# Substitutions in an antibody Fv against a DUF7352 domain-containing protein

The target is a DUF7352 domain-containing protein from Actinomycetes: MTRAIHRYEVPVDDCWHAVDLTGEIVHVDSRSMHTVEIWAIHGPGEPTRRGFRVYGTGHPIPDDAIHVGTAIPPGGQLVWHLLELPETT

The starting Fv, with its heavy (H:) and light (L:) chains each numbered sequentially: VH: EVQLVQSGAEVKKPGSSVKVSCKASGGNFSDYAFSWVRQAPGQGLEWMGGILPTYDVANYAQKFQGRVTITADESTSTAYMELSSLRSEDTAVYYCARRRFGDYKNRTQSWGQGTLVTVSS VL: NFMLTQPHSVSESPGKTVTISCTRSSGGKISKSVYWYQQRPGSAPTTVIYRYNKRPSGVPDRFSGSIDSSSNSASLTISGLKTEDEADYYCQSSFLFGLLVVFGGGTKLTVL

In silico complex, binder last:
Amino acid sequence: MTRAIHRYEVPVDDCWHAVDLTGEIVHVDSRSMHTVEIWAIHGPGEPTRRGFRVYGTGHPIPDDAIHVGTAIPPGGQLVWHLLELPETT
Amino acid sequence: EVQLVQSGAEVKKPGSSVKVSCKASGGNFSDYAFSWVRQAPGQGLEWMGGILPTYDVANYAQKFQGRVTITADESTSTAYMELSSLRSEDTAVYYCARRRFGDYKNRTQSWGQGTLVTVSS
Amino acid sequence: NFMLTQPHSVSESPGKTVTISCTRSSGGKISKSVYWYQQRPGSAPTTVIYRYNKRPSGVPDRFSGSIDSSSNSASLTISGLKTEDEADYYCQSSFLFGLLVVFGGGTKLTVL
Repeated sequence: MTRAIHRYEVPVDDCWHAVDLTGEIVHVDSRSMHTVEIWAIHGPGEPTRRGFRVYGTGHPIPDDAIHVGTAIPPGGQLVWHLLELPETT
Repeated sequence: EVQLVQSGAEVKKPGSSVKVSCKASGGNFSDYAFSWVRQAPGQGLEWMGGILPTYDVANYAQKFQGRVTITADESTSTAYMELSSLRSEDTAVYYCARRRFGDYKNRTQSWGQGTLVTVSS
Repeated sequence: NFMLTQPHSVSESPGKTVTISCTRSSGGKISKSVYWYQQRPGSAPTTVIYRYNKRPSGVPDRFSGSIDSSSNSASLTISGLKTEDEADYYCQSSFLFGLLVVFGGGTKLTVL
């Protein structure tokens, strides 16, 4: 019925993280060094379990990973890339 | 095979500084995060700080902020930790450790042999 | 900042099973980026578990790790205890690809 933009967090810890989403991701950013944030449209319907992992520039990534967004946390010296991938490891 | 070889033991006076080196062999130096961890006699492991050489970005434990400097030299594959304004309670074995980041199969942490720093008057 | 709390000591007989806990006190949920280290007297630590439940090459399969979200803790389990397992054990959480690390206080394992 009503739609809103919800915020979700992915820790920067070299781990895969599940997020249950109903709609489109509209923004990715980072207001702290420790966390990448996802903003997505939340609405009616069944959530889909999607999985994400944060990578740094130059890190090897899996062939089946899909780029979602890039964030520059406070300080500007680090760059976090959010990728979507299946839970495999 | 990954090896971390640290500089030798040091005896220091209070108020001085010490700089410990950690030479890495094996792997691409810039693929790793390096940490410095110390252990006082009979005590646990205490994280001091770390560095990502790729970005030349270091981060320090709050307790050591202002006294510790961590650097890396890619050309010699060596990480460094310098601790200033030494006190007797800084007497400890200082370890370097490293771990690959990104999507690598082998992401275990490797440890150096340790460097004893003795601070005595 | 948060702390990781471990029991100061644990003991058990050879052949038995011991579990060492590592509980995150506050400031968020325990991460799966948890490492366990074994340290024998006079030696550098060595890794026995990485990413909460994985064993490095050469570590016996009697070492295992787990996470329990409801208690906000990680655990190291050693089955079939041997006298050579007598050592200090440390848990560690790691963030920012190693730019932020928190160690537990350590647990002395005695094999009686």

All structures and outcomes here are computed predictions, with no experiment behind them.

## L:F97R

Is L:F97R a gain or a loss for binding, with the starting design as the reference?

Prediction: Seemingly a large loss. L:Phe97 in CDR-L3 lies against target Val12, Asp14, Val54, Tyr55, His59 and Trp80. With arginine there, the Fv cannot be placed reliably, probably because this largely nonpolar patch accommodates a charge poorly.

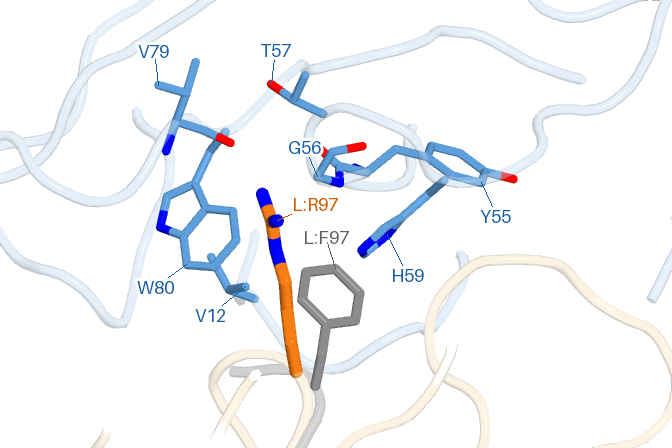
L:F97R overlaid on the reference pose, with the old side chain gray, the new one orange and target residues, including Val12, Tyr55 and Trp80, blue. Dashes in these pictures mark polar contacts in a single prediction; the text goes by what most predictions agree on, which may be fewer bonds.

## L:S94Y

Does L:S94Y improve binding to the target?

Prediction: No, it makes modelled binding much worse. L:Ser94 in CDR-L3 only grazes target Asp13, and the mutant has no dependable bound position. A bulky ring may crowd the interface or distort the loop.

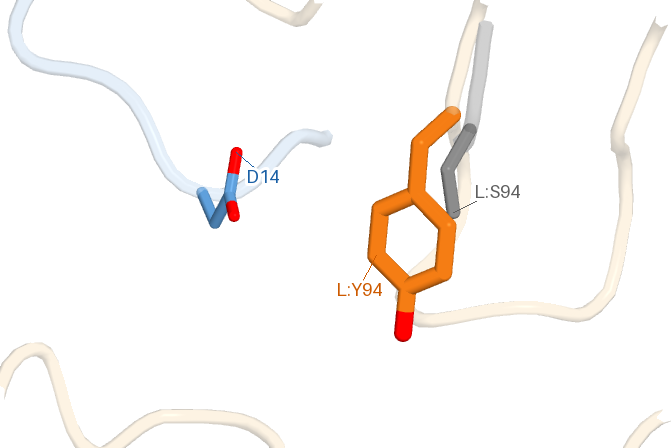
L:S94Y with target Asp14.

## H:D103Y, L:R51L and L:F97R

How does the mutant with H:D103Y, L:R51L and L:F97R stack up against the reference?

Prediction: Far behind it. H:Asp103 in CDR-H3 forms a salt bridge with target Arg53, shares a backbone hydrogen bond with Pro60 and touches Pro62. L:Arg51 in CDR-L2 sits near the like charge of target Arg53. Leucine might ease that repulsion, but no credible complex emerges. L:F97R is damaging enough alone that the other two substitutions cannot be judged.

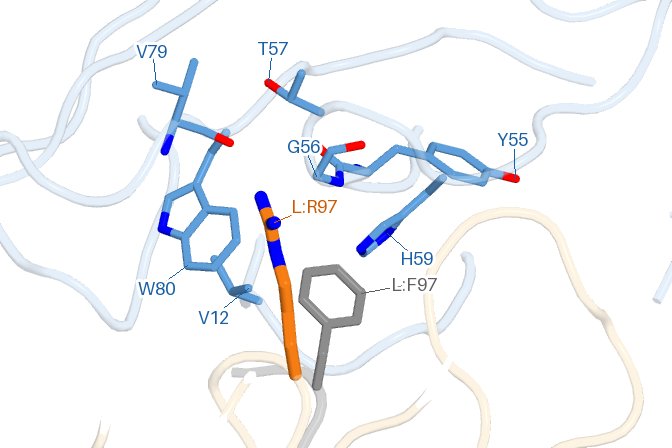
L:F97R from this mutant, laid onto the reference pose beside target Val12, His59 and Trp80.

## H:Y104F, L:S94H and L:L99Y

Suppose H:Y104F, L:S94H and L:L99Y are introduced. What happens to binding?

Prediction: It is expected to weaken sharply. H:Tyr104 in CDR-H3 rests on target Pro60. In CDR-L3, L:Ser94 skims target Asp13 and L:Leu99 has no lasting partner. The mutant's placement is uncertain. Histidine could crowd position L:94, as tyrosine may, but the lost hydroxyl at H:104 or the new ring at L:99 could also matter.

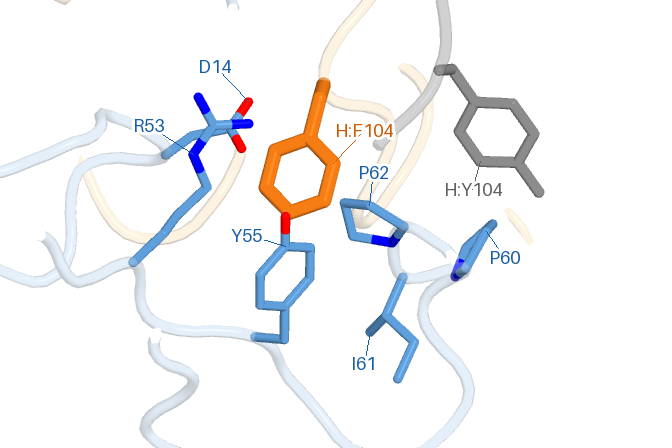
H:Y104F superimposed on the reference pose, with target Arg53, Pro60 and Pro62.

## L:S31G

Would you call L:S31G a gain or a loss for binding?

Prediction: Seemingly a loss. L:Ser31 in CDR-L1 hydrogen-bonds to target Asp13. Glycine keeps no steady contact, and L:Phe95 also loses its packing against that aspartate. The serine hydroxyl therefore appears to help hold this part of the interface together.

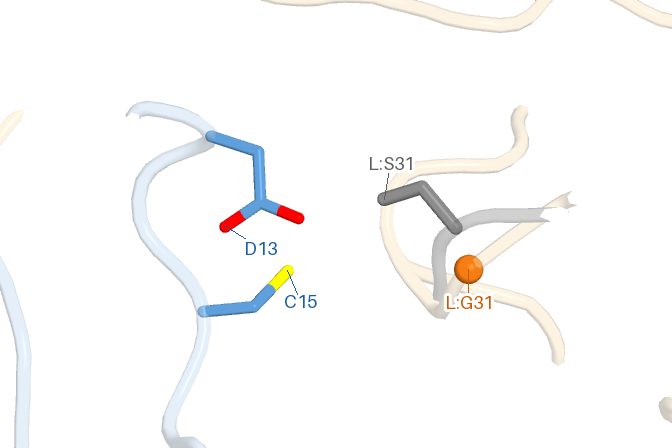
L:S31G with target Asp13 and Cys15.

## L:L96Q

Does L:L96Q improve binding?

Prediction: No, computed binding is far worse. L:Leu96 in CDR-L3 makes a backbone-to-backbone hydrogen bond with target Val12 and nestles against Val12, Met33 and His34. The mutant finds no convincing fit, perhaps because glutamine's polar amide is poorly satisfied beside valine and methionine.

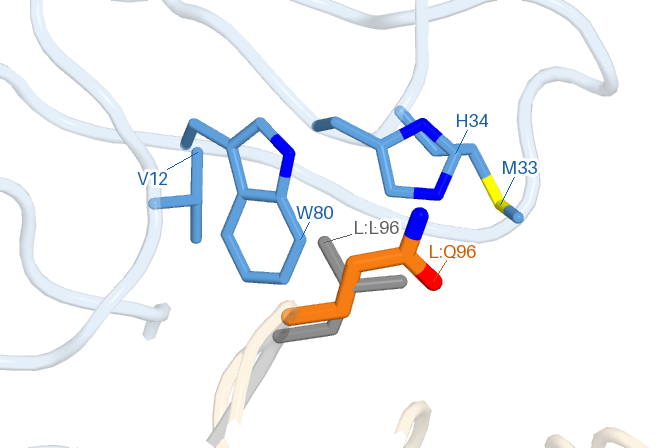
L:L96Q overlaid on the reference pose, with target Val12, Met33 and His34.

## H:L52P, L:S33Q and L:F97N

How does the combination of H:L52P, L:S33Q and L:F97N compare with the reference?

Prediction: It trails by a wide margin. H:Leu52 in CDR-H2 brushes target Leu78, L:Ser33 in CDR-L1 hydrogen-bonds to the backbone of target Asp13, and L:Phe97 covers the patch around target Trp80. No trustworthy arrangement is found for the mutant. Trading the ring for a small amide is a plausible cause, although proline could also bend its loop and glutamine could be too long.

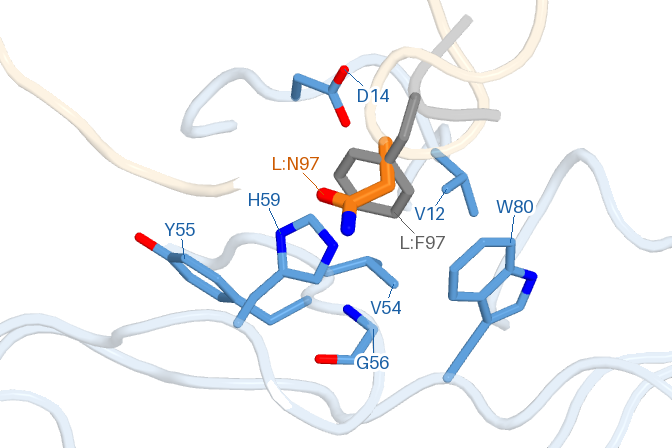
L:F97N with target Val12, Tyr55, His59 and Trp80.

## H:V57N

Suppose the binder carries H:V57N. What becomes of its binding?

Prediction: It probably weakens a great deal. H:Val57 in CDR-H2 leans on target Gln77 and Leu78, whereas asparagine leaves the complex poorly defined. The two side chains are similar in size, which suggests that nonpolar character matters here.

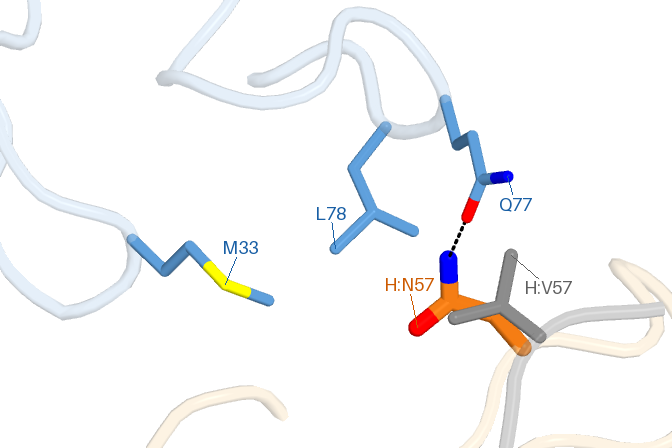
H:V57N with target Met33, Gln77 and Leu78.

## H:Y55G, H:Y104R and L:L96F

Do H:Y55G, H:Y104R and L:L96F add up to a gain or a loss?

Prediction: Apparently a heavy loss. H:Tyr55 in CDR-H2 hydrogen-bonds to the backbone of target Thr57 and touches Leu78. H:Tyr104 meets target Pro60, and L:Leu96 meets target Val12, Met33 and His34. The mutant cannot be positioned with confidence. Removing the tyrosine rings may cost packing and phenylalanine may overfill its site, but these effects cannot be separated.

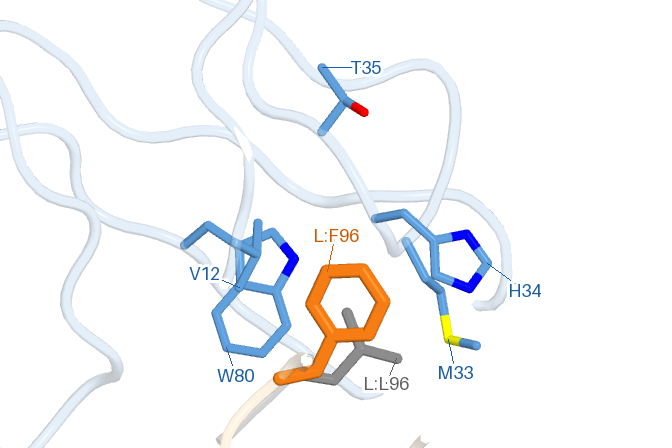
L:L96F laid onto the reference pose, with target Val12, Met33, His34 and Trp80.

## H:R107M, L:S94R and L:L100H

Do H:R107M, L:S94R and L:L100H improve binding?

Prediction: No, expected binding falls steeply. H:Arg107 in CDR-H3 forms a salt bridge with target Asp14, despite lying near target Arg53. In CDR-L3, L:Ser94 and L:Leu100 lightly touch target Asp13 and His34, respectively. The mutant has no clear binding geometry. Methionine cannot keep the salt bridge and L:94 again receives a large side chain, so either could contribute, as could the histidine.

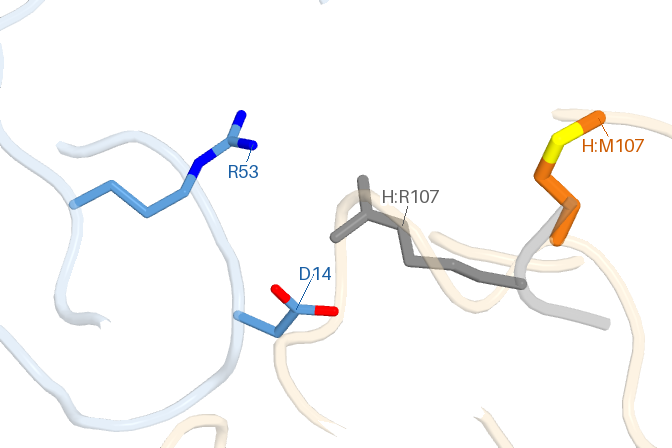
H:R107M superimposed on the reference pose, with target Asp14 and Arg53.

## H:Y55H

How does H:Y55H stack up against the reference on binding?

Prediction: Far ahead of it, so this mutant becomes the reference. Histidine rests against target Thr57, replacing tyrosine's hydrogen bond to that residue's backbone and its contact with Leu78. Elsewhere, H:Phe101 gains packing against target Asp14, the H:Gly102 backbone hydrogen-bonds to the same aspartate, and L:Phe97 reaches target Gly56. The benefit may come from this resettling of the loops more than from histidine's own contact.

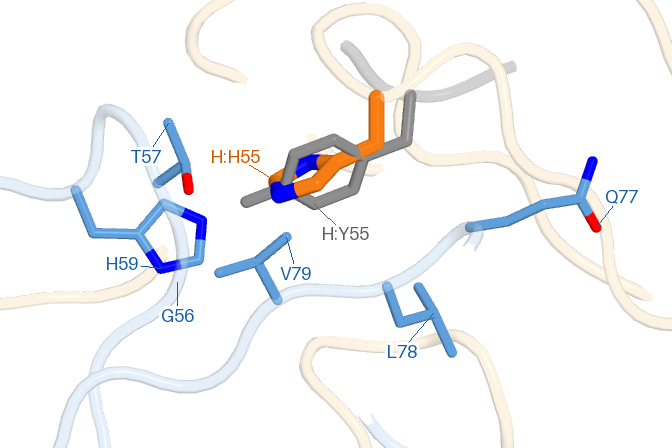
H:Y55H with target Gly56, Thr57 and Leu78.

## H:V57T, H:D103S and L:R51Y

Suppose H:V57T, H:D103S and L:R51Y are added to this reference. What happens to binding?

Prediction: It is expected to weaken severely. In the reference, H:Val57 contacts target Gln77 and Leu78, while H:Asp103 keeps its backbone bond to target Pro60 and lies along Ile61 and Pro62. L:Arg51 now engages target Asp14 through a salt bridge and a hydrogen bond to its backbone. The mutant yields no reliable complex. Losing that charge pair, shortening H:103 and making H:57 more polar are all possible causes.

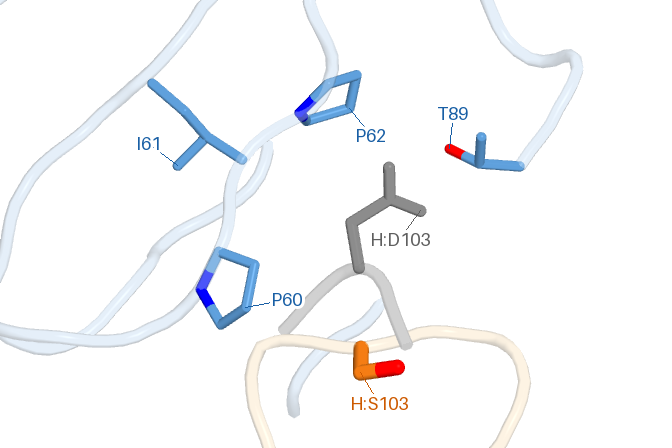
H:D103S overlaid on the reference pose, with target Pro60, Ile61 and Pro62.

## L:F97I

Is L:F97I a gain or a loss for binding, in your view?

Prediction: Seemingly a major loss. L:Phe97 spans target Val12, Asp14, Val54, Tyr55, Gly56, His59 and Trp80, and with isoleucine the Fv has no settled position. Being hydrophobic appears insufficient: the patch probably needs the reach and flat face of the ring.

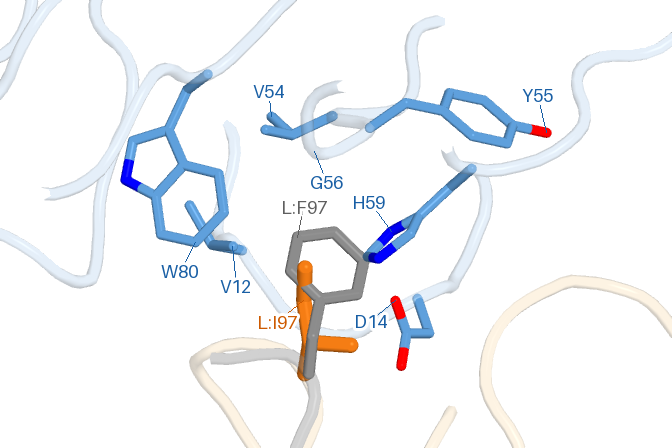
L:F97I with target Val12, Tyr55, His59 and Trp80.

## L:L96A

Does L:L96A improve binding to the target?

Prediction: Yes, modelled binding improves, and the reference now carries both H:Y55H and L:L96A. Alanine keeps the backbone hydrogen bond with target Val12 and the contact with Met33, but gives up leucine's packing against Val12 and His34. Meanwhile H:Asn59 settles against target Met33, and L:Leu100 against target His34. A small nonpolar residue may let these neighbors approach without bringing in glutamine's polarity.

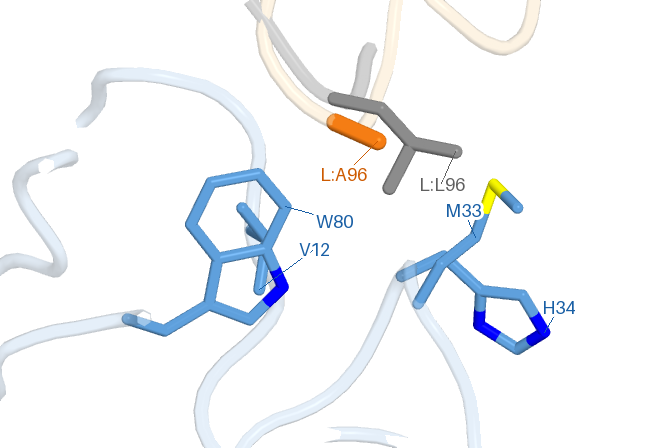
L:L96A with target Val12, Met33 and His34.

## L:F97V

Where does L:F97V stand against the reference on binding?

Prediction: Far behind it. Phenylalanine touches target Val12, Asp14, Tyr55, Gly56, His59 and Trp80, but valine reaches only Trp80. H:Phe101 and H:Gly102 lose their hold on target Asp14, and H:Asp103 loses its packing against target Pro60. New contacts form, including a salt bridge from H:Arg99 to target Asp14, yet they apparently cannot make up for the missing ring.

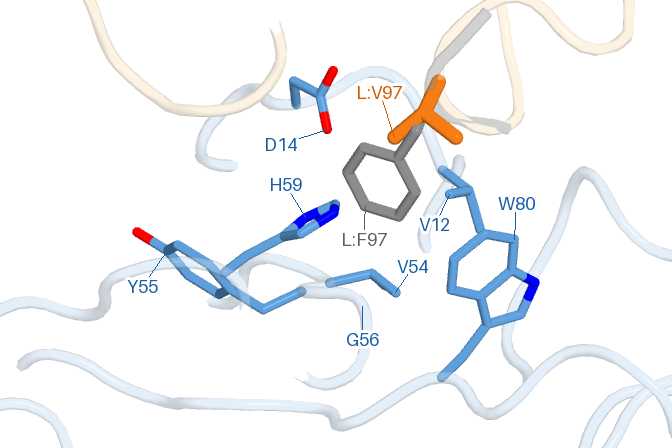
L:F97V with target Val12, Asp14, Tyr55 and Trp80.

## H:S30K, H:T54I and H:H55Y

Suppose H:S30K, H:T54I and H:H55Y are introduced together. What happens to binding?

Prediction: It likely improves, and this mutant becomes the reference. Position H:30 in CDR-H1 has no stable target contact before or after. In CDR-H2, H:Thr54 grazes target Thr57, and isoleucine grazes Gly58 as well. H:His55 by now rests on target Leu78; the restored tyrosine hydrogen-bonds to the backbone of target Thr57 and lies against Thr57, Leu78 and Trp80. Since histidine does much better in the starting design, the preference at H:55 may depend on its surroundings, and no single substitution can take the credit.

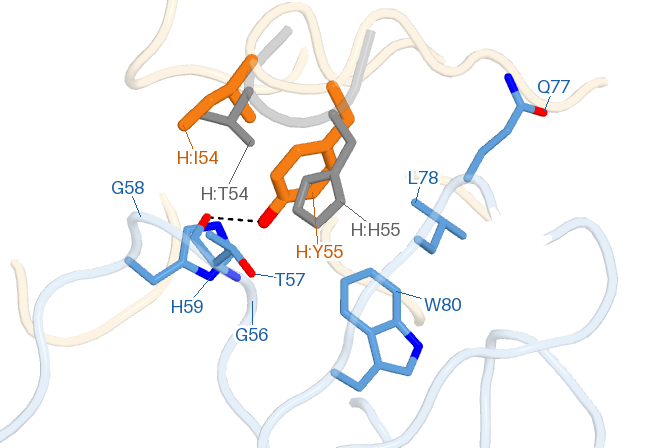
H:H55Y and H:T54I with target Thr57, Gly58, Leu78 and Trp80.

## What does this target want from a binder?

The best design overall differs from the start by H:S30K, H:T54I and L:L96A. It has a confidently modelled interface and is predicted to bind far better than the starting Fv.

Its sequence: VH: EVQLVQSGAEVKKPGSSVKVSCKASGGNFKDYAFSWVRQAPGQGLEWMGGILPIYDVANYAQKFQGRVTITADESTSTAYMELSSLRSEDTAVYYCARRRFGDYKNRTQSWGQGTLVTVSS VL: NFMLTQPHSVSESPGKTVTISCTRSSGGKISKSVYWYQQRPGSAPTTVIYRYNKRPSGVPDRFSGSIDSSSNSASLTISGLKTEDEADYYCQSSFAFGLLVVFGGGTKLTVL

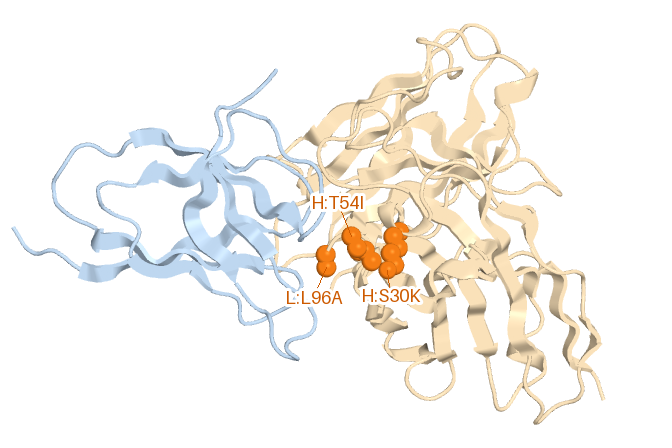
The whole final complex, with the target pale blue, the binder pale orange and the side chains that differ from the start as orange spheres.

Most clearly, the predictions favor phenylalanine at L:97, spread across target Val12, Tyr55, His59 and Trp80. Next door at L:96, they favor a small nonpolar residue whose backbone bonds to target Val12.

The target's acidic loop is best met with polar partners. L:Ser31 and L:Ser33 hydrogen-bond to target Asp13, while H:Arg107, L:Arg51 and the H:Gly102 backbone engage target Asp14. H:Asp103 and H:Tyr104 cover the target loop around Pro60. Among these positions only L:31 is tested alone, so support for the others is less direct.

Against target Gln77 and Leu78, the predictions favor nonpolar valine at H:57. At H:55, near target Thr57, either histidine or tyrosine can serve, depending on the rest of the design.

The predictions argue against arginine or a branched aliphatic side chain at L:97, polar amides at L:96 and H:57, and removing the hydroxyl at L:31. They also disfavor bulk at L:94, a reminder that a residue that hardly meets the target may still have little room to grow.